# Editing a minibinder against a calcineurin-like phosphoesterase domain protein

The target is a calcineurin-like phosphoesterase domain-containing protein from Bacteroidota.

Target sequence: MKKLNLLFLLAVICFSCSEEKTVKFAVCTDVHQDIIHDAPERLQTFVEHAQKEDVDFIIQLGDFCYPKTQNDGFLNVWNSFSGPKYHVLGNHDMDISSKNESMKYTGMEKSFYSFDECGFHFVVLDPNFFCGGFIFC

Starting binder: MRVHIRIRARDPQGREELLDERVELREGEQVVFRLENVSVRIKYLDGAPFIEIKPKEGVKVPIELIFVSERMGEARILVFKQ

Structure prediction before any mutation:
């Protein structure tokens, strides 16, 4: 009787403690492929470290590259990360192109979105849409 | 890199823990922000922050991360755990 109750209690305790949620992620911004000479090397190093650290996802927070075919190799380095990848538009992504062109180039459906990773909820704001409301406040 | 981290963590009993800290990280440095019910580790590797968030079970974690550096500019990430 007591041994059976203890075994049942231990099973319940183990089942209840089965998972503690943790999230690991890496962030870059202002890589500026079209402006900064070492941008390809910096991105390659970032992706390699993110892979080595086994992060759950990577995210870049804007001013990444122009949406032009000369940057396909640079974008391919980003896309070589095996896990989830997230983009945010910055001011300079649209220096020579439209918002839609930049979104299409990186595969973004929306410039304002949220996502879940490892039980955490992340909110990506469109700095260009909300810049006036947040930046000028 | 300068890091501004703001944490509001609430345990299952509704007790809150608050952190509002600014630190400067040099290349290869790391910092751990350790509260009773959550820890956040930030490593600065080759010009970029690597973040790990480890809350205890049942803890809610609204976190705002602000990174300020010449290379990164200002970046803001809102993170929630419900």
């Amino acid at each position: 009787m007591k041994k059976l109750n203890l075994l049942f209690l231990l099973a319940v305790i183990c089942f209840s403690c089965s998972e503690e949620k943790t999230v690991k992620f890496a962030v870059c911004t202002d890589v500026h492929q079209d402006i900064i000479h070492d941008a390809p090397e910096r991105l390659q190093t970032f992706v390699e470290h993110a892979q080595k650290e086994d992060v759950d996802f990577i995210i870049q927070l804007g001013d990444f590259c122009y949406p032009k075919t000369q940057n396909d190799g640079f974008l391919n380095v980003w896309n070589s990360f095996s896990g989830p990848k997230y983009h945010v538009l910055g001011n300079h992504d649209m220096d020579i192109s439209s918002k839609n062109e930049s979104m299409k180039y990186t595969g973004m459906e929306k410039s304002f979105y949220s996502f879940d990773e490892c039980g955490f909820h992340f909110v990506v704001l469109d700095p260009n849409f909300f810049c006036g409301g947040f930046i000028f406040c | 890199m300068r890091v501004h981290i703001r944490i509001r963590a609430r345990d299952p009993q509704g007790r809150e823990e608050l952190l509002d800290e600014r630190v400067e990280l040099r290349e290869g440095e790391q910092v751990v922000f350790r509260l009773e019910n959550v820890s956040v580790r930030i490593k600065y590797l080759d010009g970029a922050p690597f973040i790990e968030i480890k809350p205890k079970e049942g803890v809610k974690v609204p976190i705002e991360l602000i990174f300020v550096s010449e290379r990164m500019g200002e970046a803001r990430i809102l993170v929630f755990k419900q």

Every structure and effect on binding described here comes from computation, not from an experiment.

## Step 1: Val79 to Ile

What does a slightly larger side chain do at binder strand position 79?

Result: Predicted affinity is essentially unchanged, so the starting design remains the reference, the design to beat. Like valine, isoleucine rests against target Phe120 and Phe122. It also reaches target Phe25 as the binder shifts, without evident benefit.

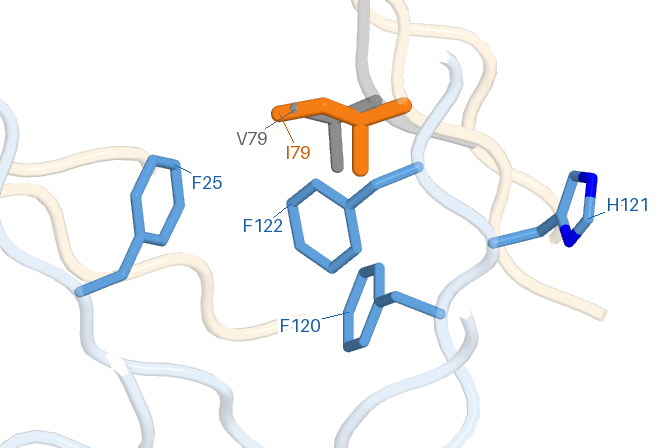
Val79 to Ile beside target Phe25, Phe120, His121 and Phe122, with the old side chain gray, the new one orange and target residues blue. Dashes in these pictures mark polar contacts in a single prediction; the description keeps to bonds found in a majority of the models.

## Step 2: Ala48 to Ile

How does the binder fare with more bulk at strand position 48?

Result: It ranks worse, and alanine stays. Isoleucine keeps the contact with target Phe46 and adds target His49, while binder Gln82 gains hydrogen bonds elsewhere. These gains do not explain the decline, though the binder's altered seating may mean the branched side chain fits awkwardly.

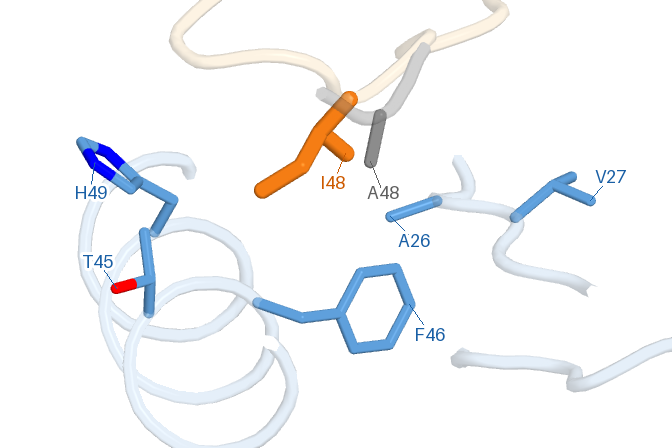
Ala48 to Ile near target Val27, Thr45, Phe46 and His49.

## Step 3: Ile53 to Thr

What happens when binder strand position 53 becomes smaller and polar?

Result: The design is predicted to bind far worse and is dropped. Isoleucine hydrogen-bonds through its backbone to target Val23 and nestles against target Val23 and Phe120. With threonine, the binder cannot be placed reliably, suggesting that this hydrophobic contact is an anchor.

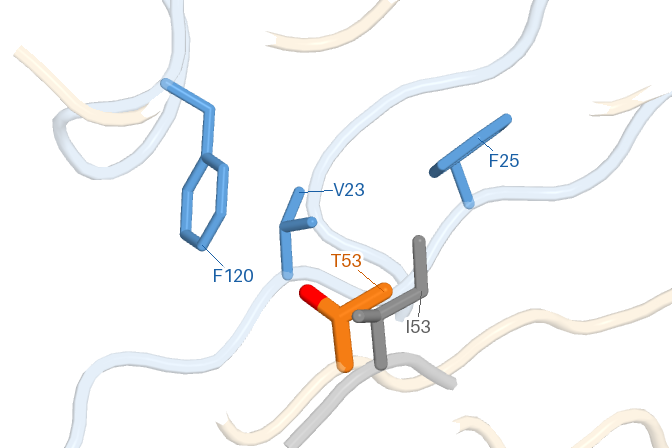
Ile53 to Thr with target Val23, Phe25 and Phe120.

## Step 4: Ala48 to Met, Arg71 to His, Phe80 to Thr

What comes of editing two binder strands and a loop together?

Result: Predicted affinity decreases sharply, and the reference stands. Met48 adds contacts with target Cys28 and Arg42, while His71 leaves target Arg42 and only grazes its new neighbors. Thr80 keeps the backbone bond to target His121 but loses phenylalanine's packing against target His121 and Val123. The binder moves, breaking its Lys43 salt bridge to target Glu53. No single edit can be blamed.

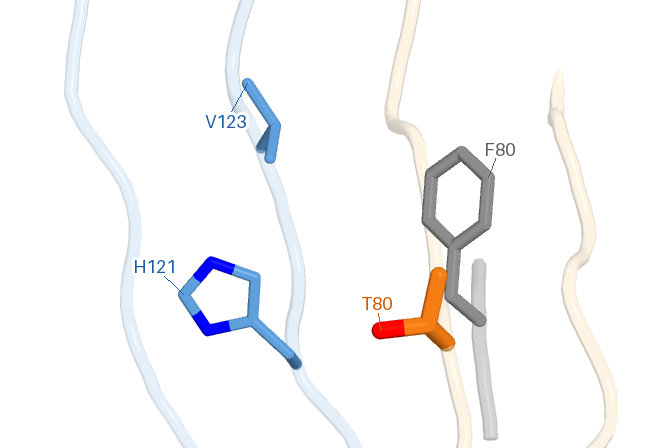
Phe80 to Thr beside target His121 and Val123.

## Step 5: Pro55 to Ala

What is the effect of replacing proline near the end of a binder strand?

Result: The design is predicted to bind better and becomes the reference. Alanine still touches target Phe120 and forms a new backbone hydrogen bond with target Lys21. Proline has no backbone NH to donate, so removing it probably lets the strands pair further. As the binder resettles, its Glu57 bonds to the backbone of target Glu19, and its Ile53 reaches target Phe25.

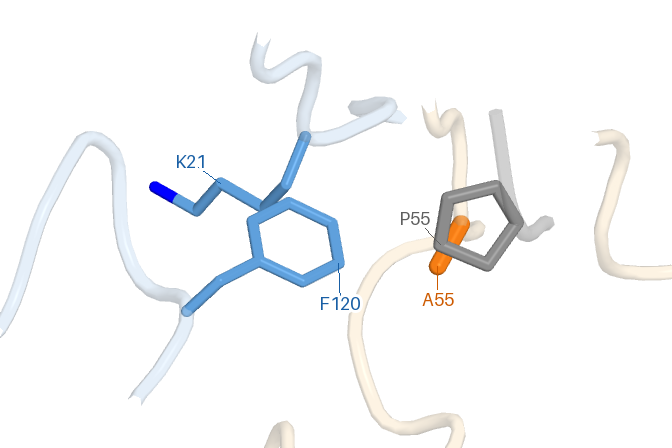
Pro55 to Ala next to target Lys21 and Phe120.

## Step 6: Phe50 to Lys, Ile51 to Val, Ile53 to Asn

How do these edits along one binder strand compare with the reference?

Result: They rank far worse and are discarded. Phe50 lies across target Ala26, Phe46, His49, Ala50, Glu53 and Val55, whereas lysine retains only Ala26. Val51 preserves isoleucine's contacts, and Asn53 loses target Phe25. The backbone bonds at both positions survive, so lost hydrophobic packing is the likely cost, though the edits are not separated.

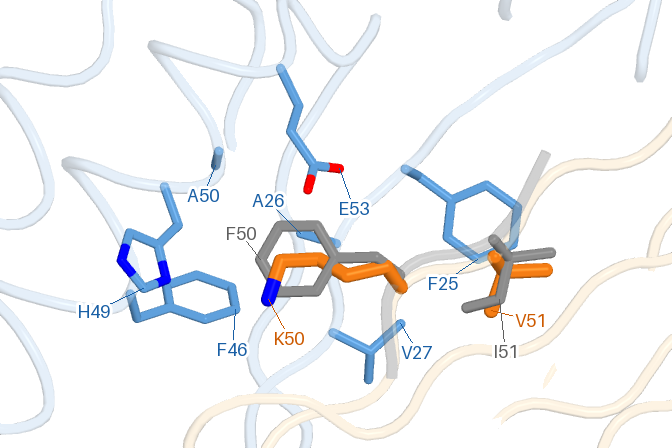
Phe50 to Lys and Ile51 to Val among target Phe25, Ala26, Phe46, His49 and Glu53.

## Step 7: Pro49 to Phe, Ile51 to Asn, Ala55 to Tyr

What follows when that strand gains two aromatic rings and an amide?

Result: Predicted affinity decreases, so none is kept. Phe49 holds the backbone bond to target Val27 but loses proline's packing there. Asn51 adds a hydrogen bond to the backbone of target Phe25, and Tyr55 adds one to that of target Cys118. Meanwhile, binder Phe50 loses target Glu53 and Val55. The new polar contacts apparently do not offset the disturbed packing.

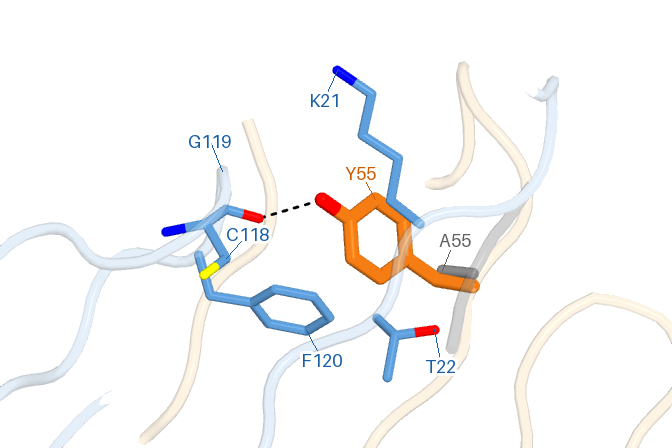
Ala55 to Tyr near target Lys21, Cys118 and Phe120.

## Step 8: Lys43 to His, Glu52 to Lys, Ile53 to Tyr

How does the binder respond to two charge changes and a new ring in its strands?

Result: It is predicted to bind worse, leaving the reference in place. His43 gives up the salt bridge to target Glu53. Lys52 still lies against target Thr22 and Lys24, now setting one positive charge beside another. Tyr53 keeps target Val23 and Phe120 but loses Phe25. Any of these could contribute.

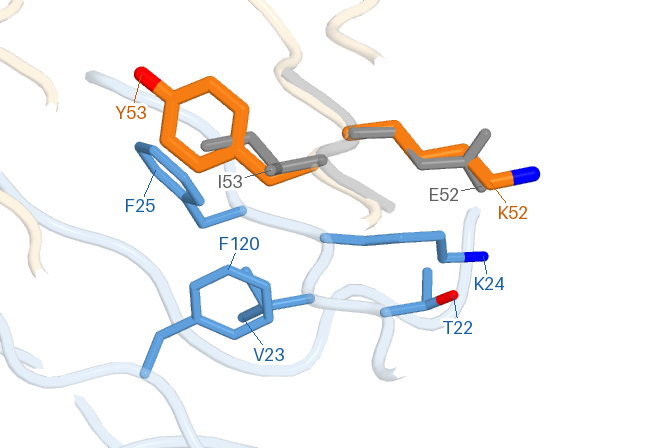
Ile53 to Tyr and Glu52 to Lys along target Thr22, Val23, Lys24, Phe25 and Phe120.

## Step 9: Ala55 to Met, Glu57 to Met, Ile77 to Gln

What do methionines around the binder's strand end do alongside a polar residue in another strand?

Result: The combination ranks worse and is set aside. Met55 keeps alanine's contacts, but uncharged Met57 cannot maintain the salt bridge to target Lys21. Gln77 trades packing against target Val27 for a backbone bond with target Phe134. The binder shifts, its Val79 leaving target Phe120 and Phe122 and its Phe80 losing the backbone bond to target His121. That loosened strand may account for the decline.

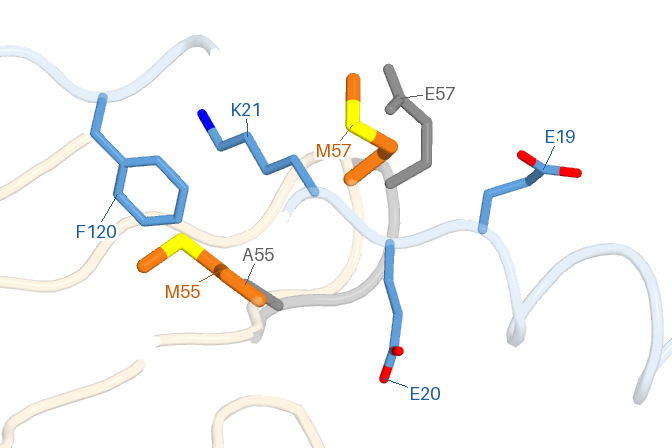
Glu57 to Met and Ala55 to Met near target Glu19, Glu20, Lys21 and Phe120.

## Step 10: Ile51 to Lys, Ile53 to Val, Ala55 to Glu

What happens with charges at binder strand positions 51 and 55 and a valine between them?

Result: Predicted affinity decreases steeply, and the edits are rejected. All three positions lose their hold on the target, including backbone bonds to target Phe25, Val23 and Lys21. The binder docks differently, with its Val31 pairing with target Val27. Burying charge against a hydrophobic surface is a plausible but unisolated cause.

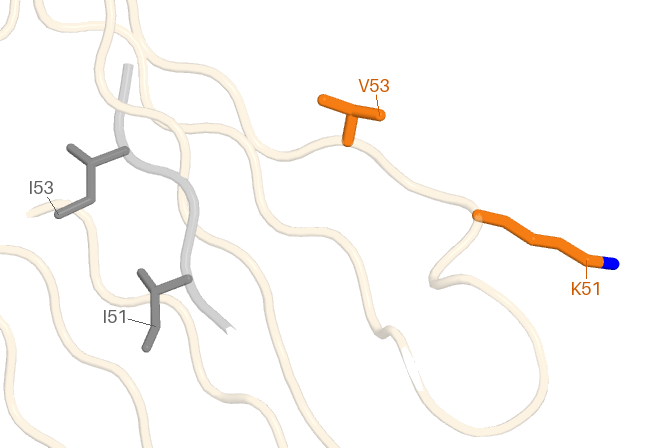
Ile53 to Val and Ile51 to Lys, with the old binder laid onto the new pose and no target residue close enough to draw.

## Step 11: Ala55 to Glu, Arg71 to Glu, Glu74 to Phe

How does the design fare with these charges rearranged across binder strands and a loop?

Result: It is predicted to bind worse and is not carried forward. Glu55 retains alanine's contacts. Glu71 disengages, although its charge might seem to suit target Arg42, and Phe74 leaves target Phe134 to merely brush target Pro127 and Phe136. Binder Glu57 and Lys81 also lose their interactions with target Lys21. The cost cannot be assigned to one edit.

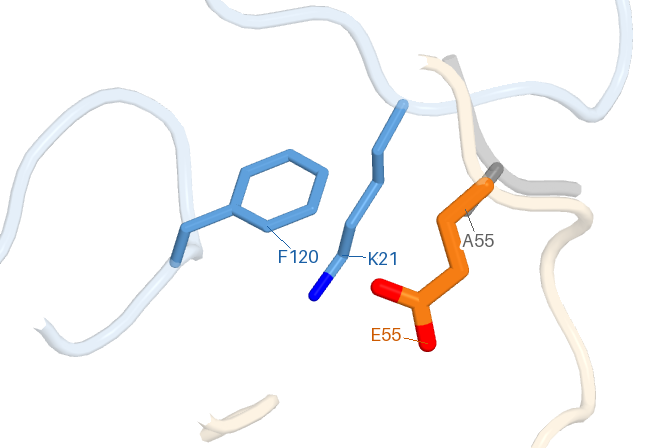
Ala55 to Glu beside target Lys21 and Phe120.

## Step 12: Leu35 to Ala, Leu65 to Val, Ala75 to Lys

What comes of shortening two binder leucines and lengthening an alanine?

Result: Predicted affinity increases, and all three edits enter the reference. Loop position 35 has no lasting target contact before or after, and strand position 65 loses only a faint touch of target Phe25. Strand residue Lys75 lies along target Leu61, which alanine only grazed, and hydrogen-bonds to its backbone. Binder Arg71 also gains a bond to the backbone of target Asp30. Lysine's reach is an appealing explanation, but it is not tested alone.

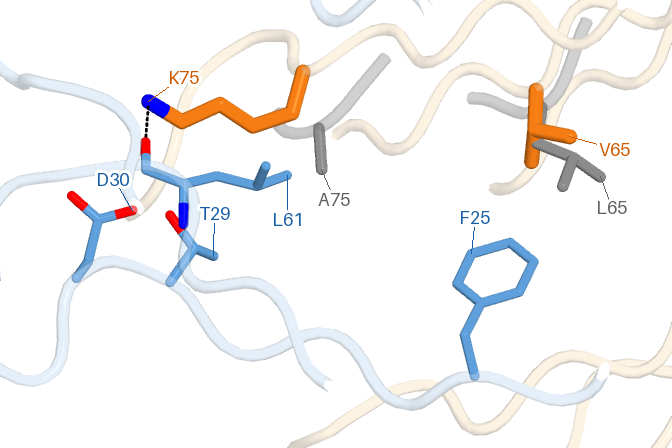
Ala75 to Lys and Leu65 to Val with target Phe25, Thr29, Asp30 and Leu61.

## Step 13: Ile51 to Arg

What does arginine do in the middle of this binder strand?

Result: The design ranks far worse, so isoleucine stays. Ile51 pairs with the backbone of target Phe25 and rests against that residue, whereas arginine yields no dependable model of the complex. A long, charged side chain probably suits this hydrophobic site poorly, consistent with the lysine in step 10.

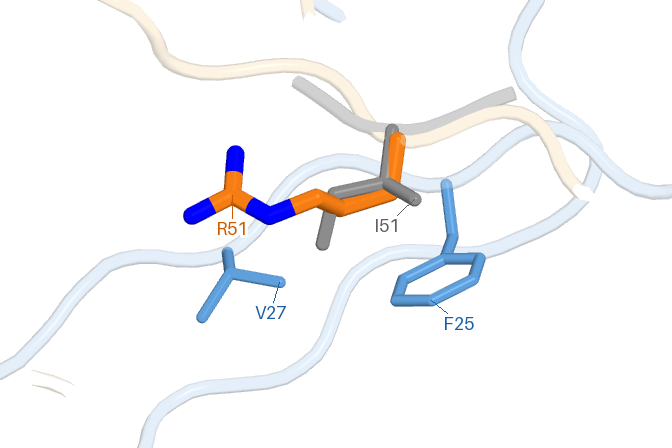
Ile51 to Arg near target Phe25 and Val27.

## Step 14: Met72 to Asn

How does a short amide compare with methionine at binder strand position 72?

Result: It is predicted to bind worse, and methionine is retained. Asparagine exchanges packing against target Thr29 for hydrogen bonds to target Asp30 and Asp63. Binder Arg71 swaps its bond to target Asp30 for one to target His32. The new bonds may not repay the lost packing and the cost of stripping water from polar groups.

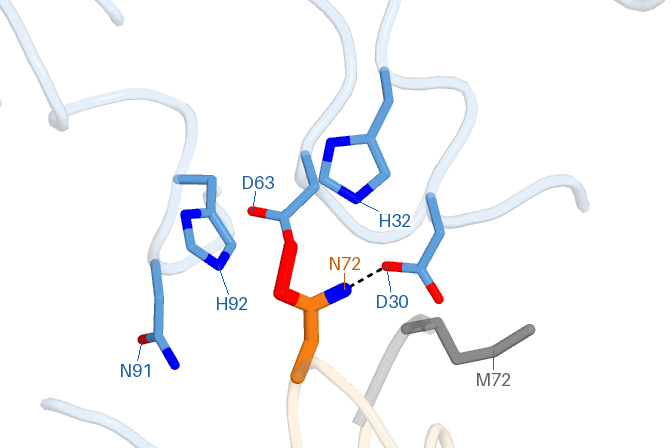
Met72 to Asn near target Asp30, His32 and Asp63, with the old binder laid onto the new pose.

## Step 15: Arg41 to Lys

What is the effect of exchanging positive side chains at binder strand position 41?

Result: The design ranks about the same, and the reference is unchanged. Neither residue makes sustained contact with the target, and the charge is preserved, which probably explains the indifference.

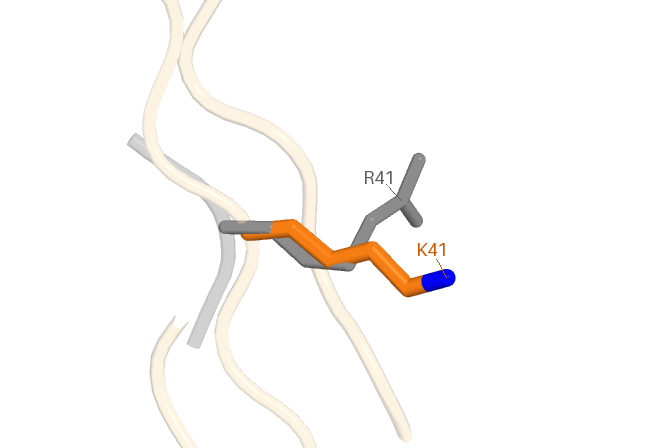
Arg41 to Lys, with no target residue close enough to draw.

## Step 16: Ala55 to Tyr

What does tyrosine do on its own at binder strand position 55?

Result: Predicted affinity decreases greatly, so alanine remains. Tyrosine keeps the backbone bond to target Lys21 and the contact with target Phe120, adding packing against Lys21 and a bond to the backbone of target Cys118. However, binder Leu78 loses target Leu125, and binder Lys81 loses target Lys21. The ring may crowd its neighbors, though the contacts do not fully explain so large a drop.

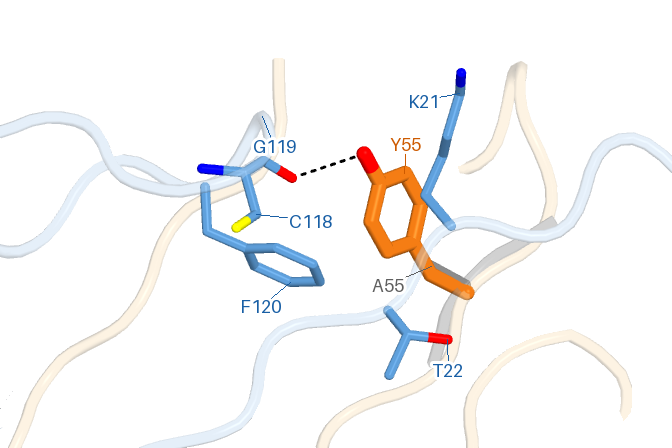
Ala55 to Tyr among target Lys21, Thr22, Cys118, Gly119 and Phe120.

## Step 17: Glu52 to Asn, Lys56 to Val, Lys75 to Tyr

What happens when three charged residues in the binder's strands become neutral?

Result: The design ranks far worse and is dropped. In the reference, Glu52 lies against target Thr22 and Lys24, Lys56 skims target Glu19 and Glu20, and Lys75 engages target Leu61. The variant has no trustworthy bound arrangement, so its contacts cannot reveal which edit matters.

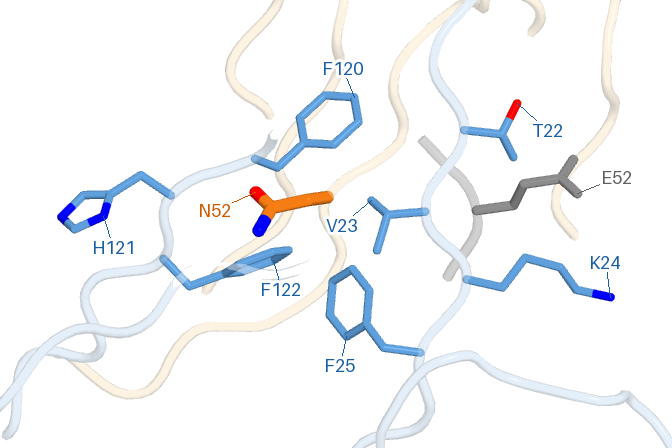
Glu52 to Asn near target Thr22, Val23 and Lys24, with the variant laid onto the earlier design's pose.

## The final design

The best design is the reference from step 12, carrying Leu35 to Ala, Pro55 to Ala, Leu65 to Val and Ala75 to Lys. It ranks far better than the start, and its interface is predicted with confidence.

Final binder: MRVHIRIRARDPQGREELLDERVELREGEQVVFRAENVSVRIKYLDGAPFIEIKAKEGVKVPIEVIFVSERMGEKRILVFKQ

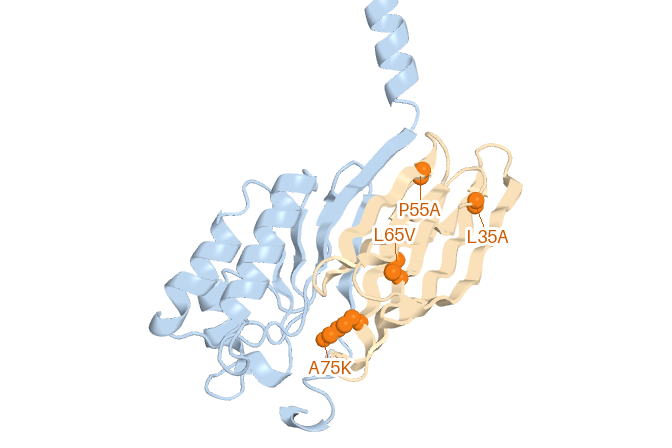
The final complex, with the target pale blue, the binder pale orange and side chains that differ from the start as orange spheres.

## What this target wants from a binder

The predictions favor two binder strands that pair with the target's backbone. Binder positions 49, 51, 53 and 55 bond to target Val27, Phe25, Val23 and Lys21, while positions 78 and 80 bond to target Val123 and His121.

Hydrophobic side chains support this pairing. The clearest preferences are for isoleucine at binder positions 51 and 53, methionine at 72, and small alanines at 48 and 55. Valine and isoleucine serve equally at 79. Binder Phe50, Ile77 and Phe80 also look worth keeping, although they change only in combinations.

Around this core, the favored design has salt bridges from binder Lys43 to target Glu53 and from binder Glu57 to target Lys21, with binder Lys75 reaching target Leu61. Their individual contributions remain uncertain.

The predictions argue against charge at binder position 51, polar residues at 53, proline or tyrosine at 55, and giving up hydrophobic packing merely to add hydrogen bonds.